Variants of a minibinder against an Alphaproteobacteria toxin

The target is a toxin from Alphaproteobacteria, with the sequence: MKQLRISPAALADLDRIWDYTAANWGDDQAERYLRKIQKACDDISTRRNSGSSAEHVRAGYRKMPVGSHLLFFRLADDGVTELMRILHQSMDVPAHLPKPE

The starting design is a 94-residue minibinder: DEEDEDENIYNFHVWLVLKFAKKLIKNGSEGIPEKVKKQMKKEGLDSREARQAIRLFKKKYPNPKKKERKAVREVLKGMKEYLKEAEAEEAAAQ

Predicted structure:
Amino acid sequence: MKQLRISPAALADLDRIWDYTAANWGDDQAERYLRKIQKACDDISTRRNSGSSAEHVRAGYRKMPVGSHLLFFRLADDGVTELMRILHQSMDVPAHLPKPE
Amino acid sequence: DEEDEDENIYNFHVWLVLKFAKKLIKNGSEGIPEKVKKQMKKEGLDSREARQAIRLFKKKYPNPKKKERKAVREVLKGMKEYLKEAEAEEAAAQ
Repeated sequence: MKQLRISPAALADLDRIWDYTAANWGDDQAERYLRKIQKACDDISTRRNSGSSAEHVRAGYRKMPVGSHLLFFRLADDGVTELMRILHQSMDVPAHLPKPE
Repeated sequence: DEEDEDENIYNFHVWLVLKFAKKLIKNGSEGIPEKVKKQMKKEGLDSREARQAIRLFKKKYPNPKKKERKAVREVLKGMKEYLKEAEAEEAAAQ
């Protein structure tokens, strides 16, 4: 499935998750965990899973848990799913994300 | 002409190929071109995505260290071979 855009911020989140996981559990575990994230991204891009509303965080945003993280995404006007952030579940992230005017 | 870096689509599959390539270089792996091609096939990259992978990889390794130069060349060899095969398959499908 190749109808997913990854925002620059989400790409930076991926790099941080890779580096953290590889440093603590090794490269093989990092690949397995990132593959789990990739499969979750495929699920949202094909709409096998729509996630849940993150409207209280930002209008039009949805979220889906994967492992220890939350995927934050939206459906762009051209019909492509856009991954906006990947944040650790222990953060109070929905309350701290900027809200649109 | 310079490579157009303004494409807005970052692909998770391309990103994974780049992380895999970095691992091969770090570990001094053997058989790098074949392993890279196998990984790109596993991710299902088309010719556009293969070009993106090559572009981003070159940007990450514009002047590789002496001990990494052979591995960097071997990654590029594998990516370019994969791209040529993908282009041929796409042309045949038309």

Every structure and effect described here comes from computational prediction, not from laboratory measurement.

The first variant, H13M, replaces a histidine in the binder's first helix that rests against target Gln38. The predicted effect is neutral, so the starting design remains the incumbent, the best design so far and the basis for each new variant. Met13 makes no lasting contact, which suggests that the histidine contributes little.

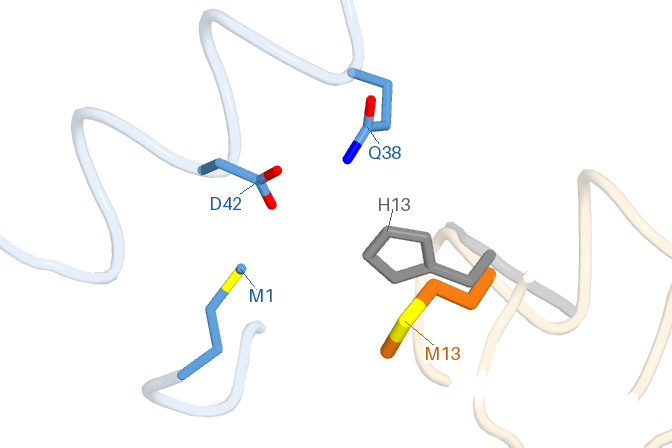
H13M beside target Met1, Gln38 and Asp42, with the old side chain gray, the new one orange and target residues blue. These views use one predicted model apiece and draw its polar contacts as dashes; a bond that most other predictions lack is treated as absent in the text.

I9V and W15F together alter a loop isoleucine lying against target Arg5 and a first-helix tryptophan touching target Leu14, Asp15, Trp18 and Leu34. The pair is expected to neither help nor hurt and is dropped. Val9 only grazes the target, while Phe15 meets target Leu11, Leu14, Asp15 and Leu34. A smaller ring may suffice, though neither edit is tested alone.

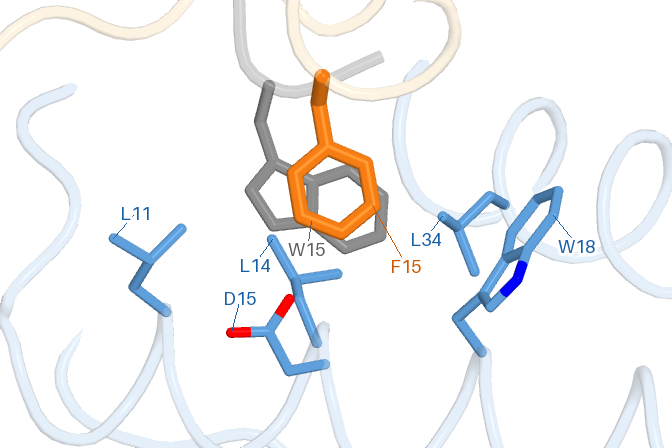
W15F among target Leu11, Leu14, Asp15, Trp18 and Leu34.

In the second helix, Q39V changes a glutamine that brushes target Glu31 and Arg35. No change is predicted, and the incumbent stays. Val39 has no persistent partner, consistent with a peripheral position.

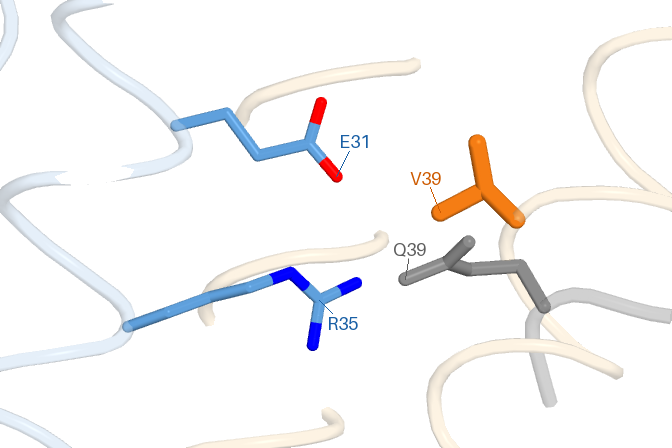
Q39V near target Glu31 and Arg35.

L16F enlarges a first-helix leucine that scarcely reaches target Leu34 and Arg35. The edit is expected to help and is carried forward. Phe16 sits against both residues and target Gln38, probably filling space that leucine leaves open. Binder Ile9 also gains a backbone hydrogen bond with target Ile6, though some other contacts lapse.

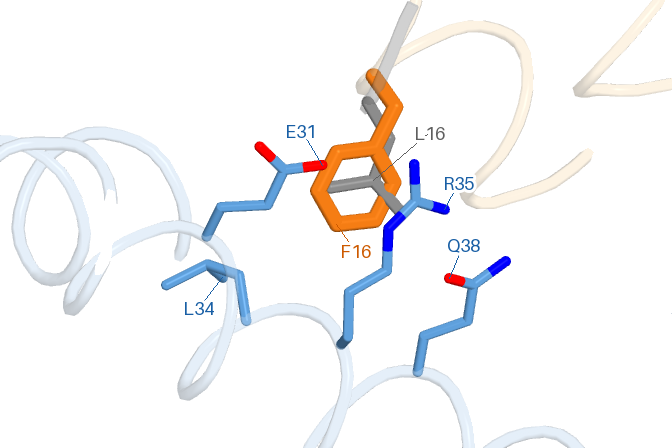
L16F with target Glu31, Leu34, Arg35 and Gln38.

E7I replaces a loop glutamate in faint contact with target Ile6 and Pro8. Its predicted effect is neutral, and it is not kept. Ile7 lies against target Arg5 and forms a backbone hydrogen bond with target Ile6, but binder Ile9 loses its own, so gain and loss may cancel.

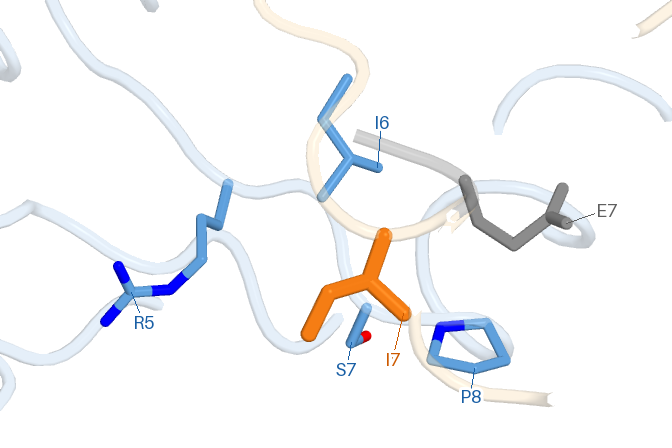
E7I by target Arg5 through Pro8, with the old binder overlaid on the new pose.

K19N removes a first-helix lysine that forms a salt bridge with target Asp15 and leans on target Trp18. The predicted effect is positive, making this the incumbent. Asn19 retains the Trp18 contact, binder Lys22 now pairs with target Asp19, and binder Lys23 reaches Trp18. The shorter, neutral side chain may let the neighboring lysines settle more favorably.

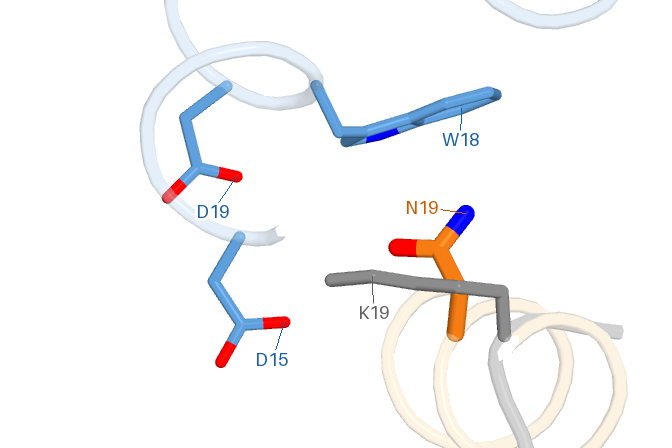
K19N with target Asp15, Trp18 and Asp19.

E7G and N8W change adjacent loop residues: Glu7 now has no stable contact, and Asn8 skims target Arg5 through Pro8. Together they are expected to help, and both are kept. Trp8 covers that stretch and extends to target Glu82 and Met84, while Gly7 makes only glancing contact. The broad ring lying across the target's strands is a plausible cause, but its share cannot be separated from the glycine's.

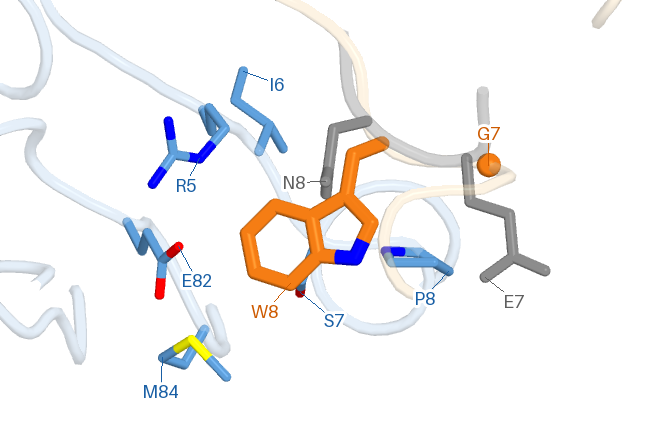
N8W and E7G by target Arg5 through Pro8, Glu82 and Met84.

K22M replaces the first-helix lysine paired with target Asp19. The predicted effect is neutral, so Lys22 stays. Met22 loses the salt bridge and finds no other partner, suggesting that this charge pair is dispensable.

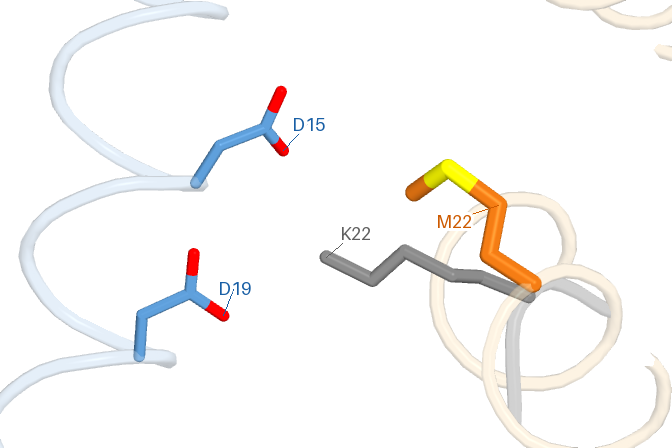
K22M near target Asp15 and Asp19.

G7S adds a small polar side chain where the loop glycine brushes target Ile6, Pro8 and Leu11. It is expected to make no difference and is set aside. Ser7 rests on target Pro8, apparently too small a gain to matter.

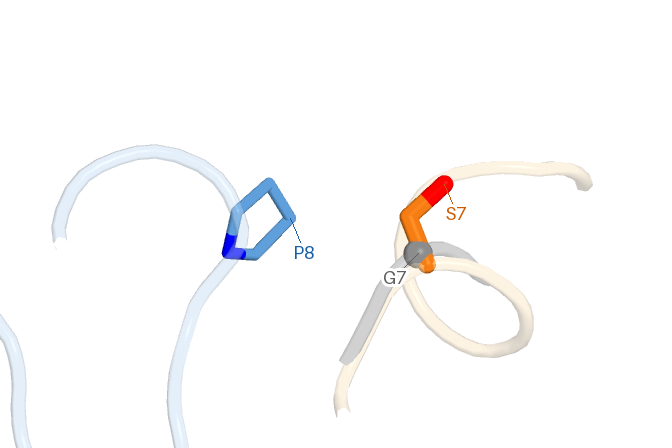
G7S beside target Pro8.

W8Y exchanges the loop tryptophan that spans target Arg5 through Pro8, Glu82 and Met84. With a neutral predicted effect, the incumbent stands. Tyr8 keeps all those partners except Met84, so a single ring seems to cover enough of the patch.

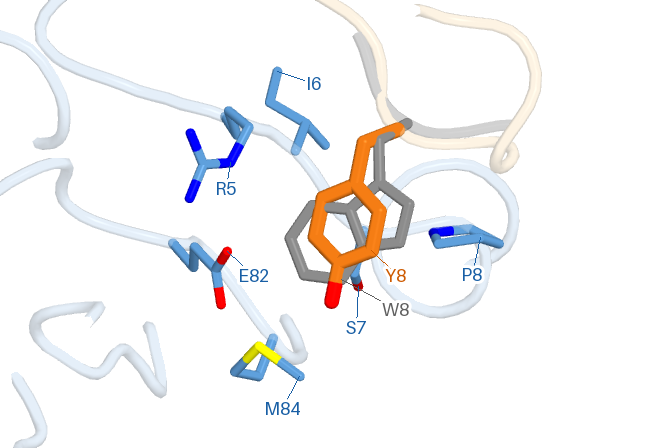
W8Y with target Arg5 through Pro8, Glu82 and Met84.

W15V shrinks the first-helix tryptophan, which now touches target Leu11, Leu14, Trp18 and Leu34 and hydrogen-bonds to target Asp15. This edit is expected to hurt and is rejected. Val15 reaches only Leu14, and binder Lys23 loses target Trp18 and Asp27. Valine probably leaves a gap in a hydrophobic surface that an aromatic ring can cover, and new contacts elsewhere do not compensate.

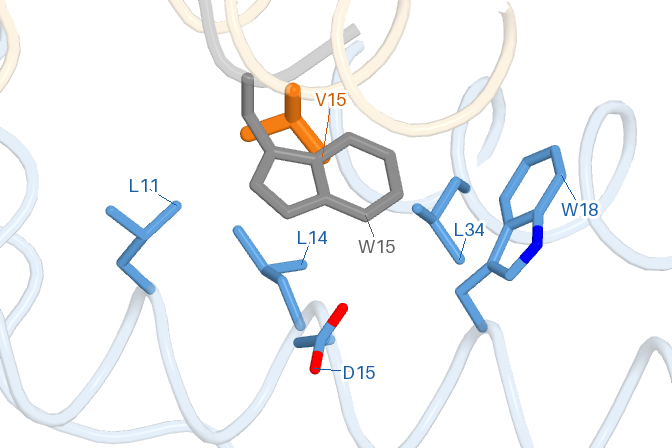
W15V among target Leu11, Leu14, Asp15, Trp18 and Leu34.

W8F returns to the loop tryptophan over target Arg5 through Pro8, Glu82 and Met84. Neither benefit nor harm is predicted, and Trp8 is retained. Phe8 touches the same residues, implying that aromatic surface matters more here than the indole nitrogen.

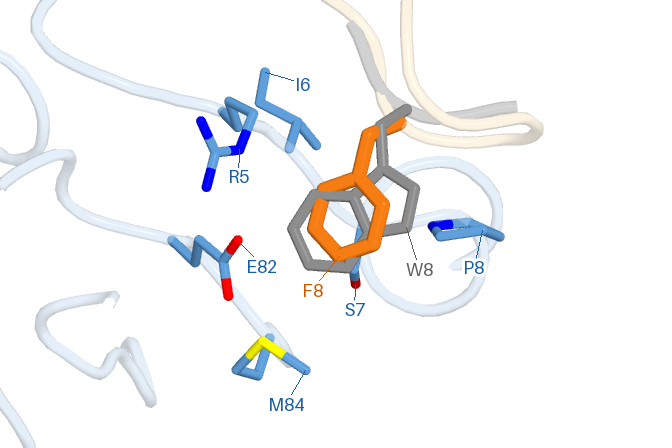
W8F with target Arg5 through Pro8, Glu82 and Met84.

E49D shortens a third-helix glutamate that pairs with target Lys2 in the starting design but has no stable partner in the incumbent. The predicted effect is positive, and the edit is adopted. Asp49 also lacks a lasting contact. Elsewhere, binder Tyr10 gains target Arg5, while binder Phe12 loses target Leu34 and binder His13 its hydrogen bond to target Gln38. These shifts do not explain the result.

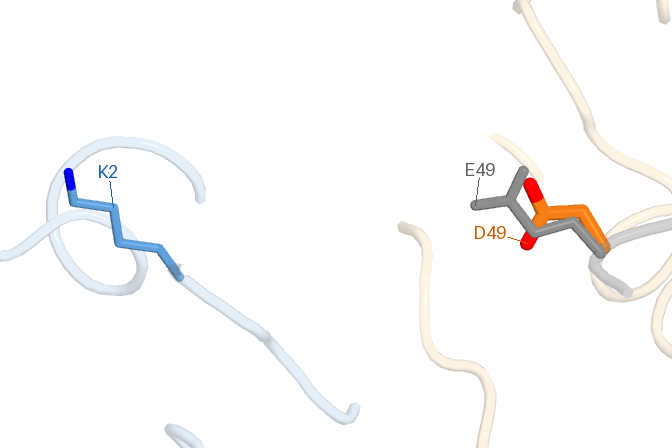
E49D with target Lys2.

E3D shortens a loop glutamate near the binder's amino terminus that does not engage the target. No effect is expected, and Glu3 stays. Asp3 is equally uninvolved, as fits a position outside the interface.

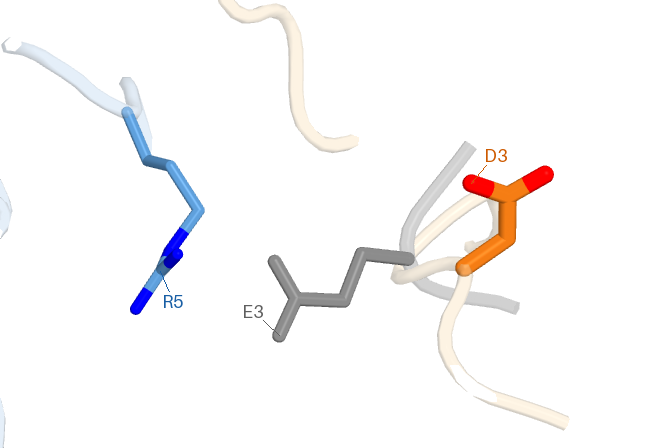
E3D with target Arg5.

F16V removes the first-helix ring that lies against target Leu34, Arg35 and Gln38. The predicted effect is negative, so Phe16 remains. Val16 makes no sustained contact, and the salt bridges from binder Lys23 to target Asp27 and binder Glu43 to target Arg35 disappear. Since leucine also ranks below phenylalanine, this position seems to need the ring's reach.

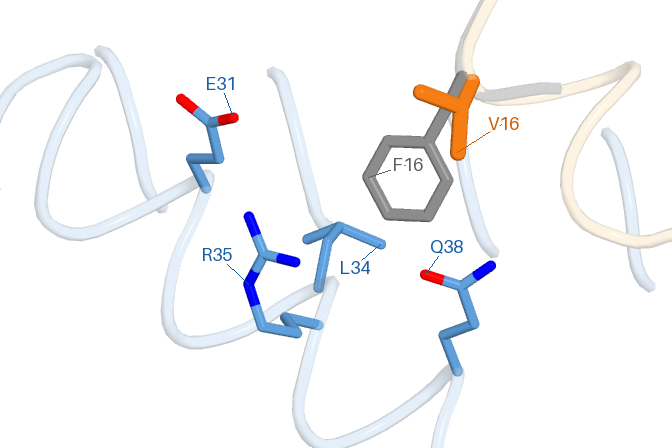
F16V with target Glu31, Leu34, Arg35 and Gln38.

E43L puts a hydrophobic side chain in place of the second-helix glutamate that forms a salt bridge with target Arg35. It is expected to hurt severely and is discarded. Leu43 still touches Arg35 but cannot balance its charge. Binder Phe16 shifts from target Gln38 toward Trp18 and Glu31, and binder Trp15 loses its hydrogen bond, so the charge pair may help align the wider interface.

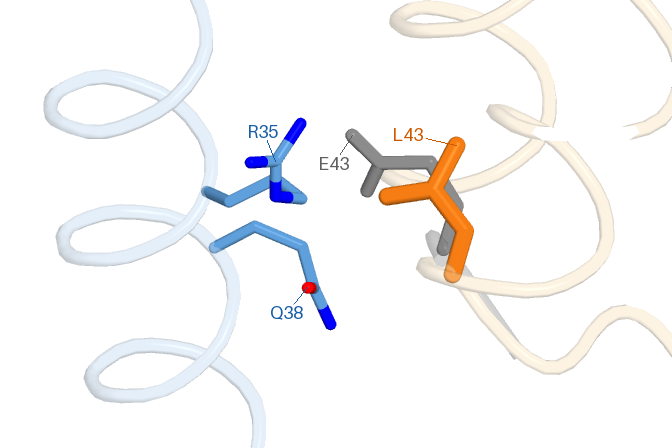
E43L by target Arg35 and Gln38, with the old binder overlaid on the new pose.

L56Y enlarges a third-helix leucine that just reaches target Leu11. The predicted effect is neutral, leaving the incumbent in place. Tyr56 likewise only grazes Leu11, so its extra bulk appears to go unused.

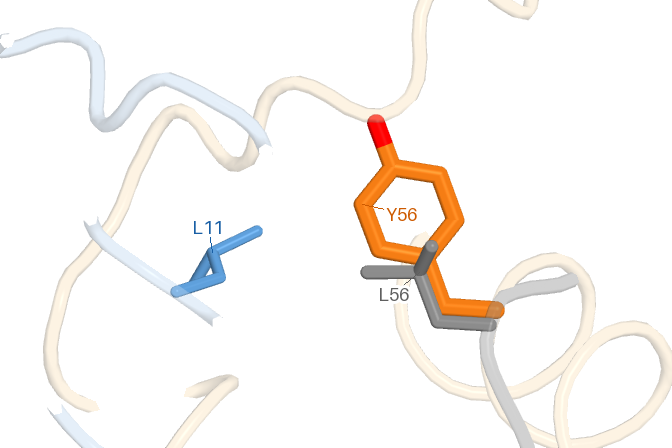
L56Y near target Leu11.

Y10T replaces a loop tyrosine resting on target Arg5. The edit is expected to help and joins the incumbent. Thr10 only brushes target Leu4 and Arg5, while binder His13 regains its hydrogen bond to target Gln38. A smaller residue may let the loop sit more comfortably, although the contacts give no clear explanation.

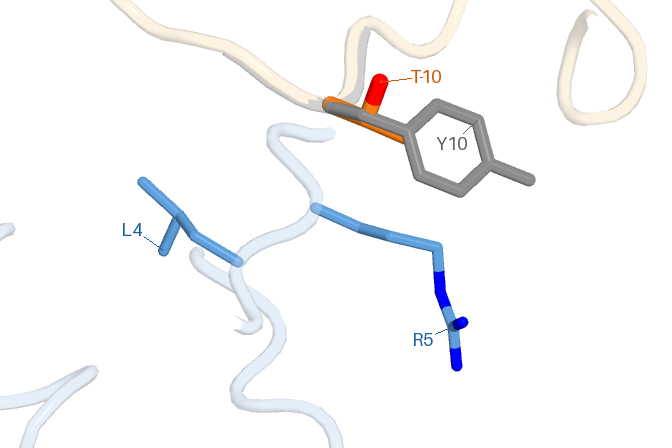
Y10T beside target Leu4 and Arg5.

G7W places a large ring at the loop glycine, which lightly touches target Pro8 and Leu11. Its predicted effect is neutral, and Gly7 is kept. Trp7 makes the same faint contacts, and binder His13 loses its hydrogen bond. Like isoleucine and serine, tryptophan seems to have little to gain here.

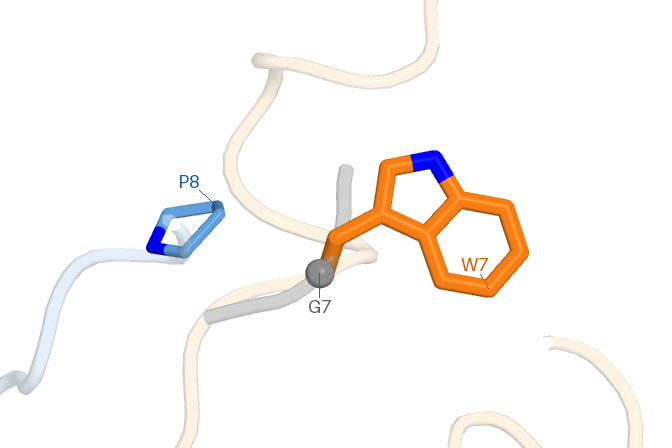
G7W beside target Pro8.

The best design overall combines E7G, N8W, Y10T, L16F, K19N and E49D. Their joint predicted effect relative to the start is large and positive, and the interface is modelled with confidence.

Its sequence is: DEEDEDGWITNFHVWFVLNFAKKLIKNGSEGIPEKVKKQMKKEGLDSRDARQAIRLFKKKYPNPKKKERKAVREVLKGMKEYLKEAEAEEAAAQ

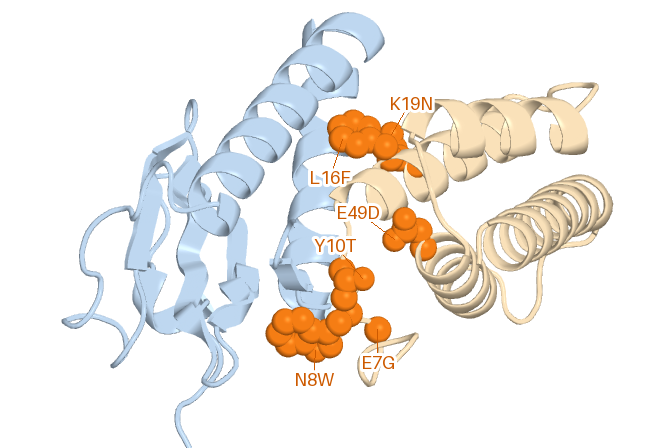
The final complex, with the target pale blue, the binder pale orange and side chains that differ from the start as orange spheres.

Against this target, the predictions favor aromatic side chains at binder positions 15 and 16, covering the helical surface around target Leu14, Trp18, Leu34 and Gln38, together with a glutamate at 43 to pair with target Arg35. Binder Phe12, never varied, extends this hydrophobic face. In the binder's loop, they favor an aromatic residue at 8 alongside Gly7, with tryptophan, tyrosine and phenylalanine about equal, while Ile9 supplies a backbone hydrogen bond to target Ile6. The smaller Thr10, Asn19 and Asp49 are preferred to the binder's starting residues, for less certain reasons. The predictions argue against valine at 15 or 16 and, most strongly, against trading the charge at 43 for leucine, and they give no reward for extra bulk at 7 or 56.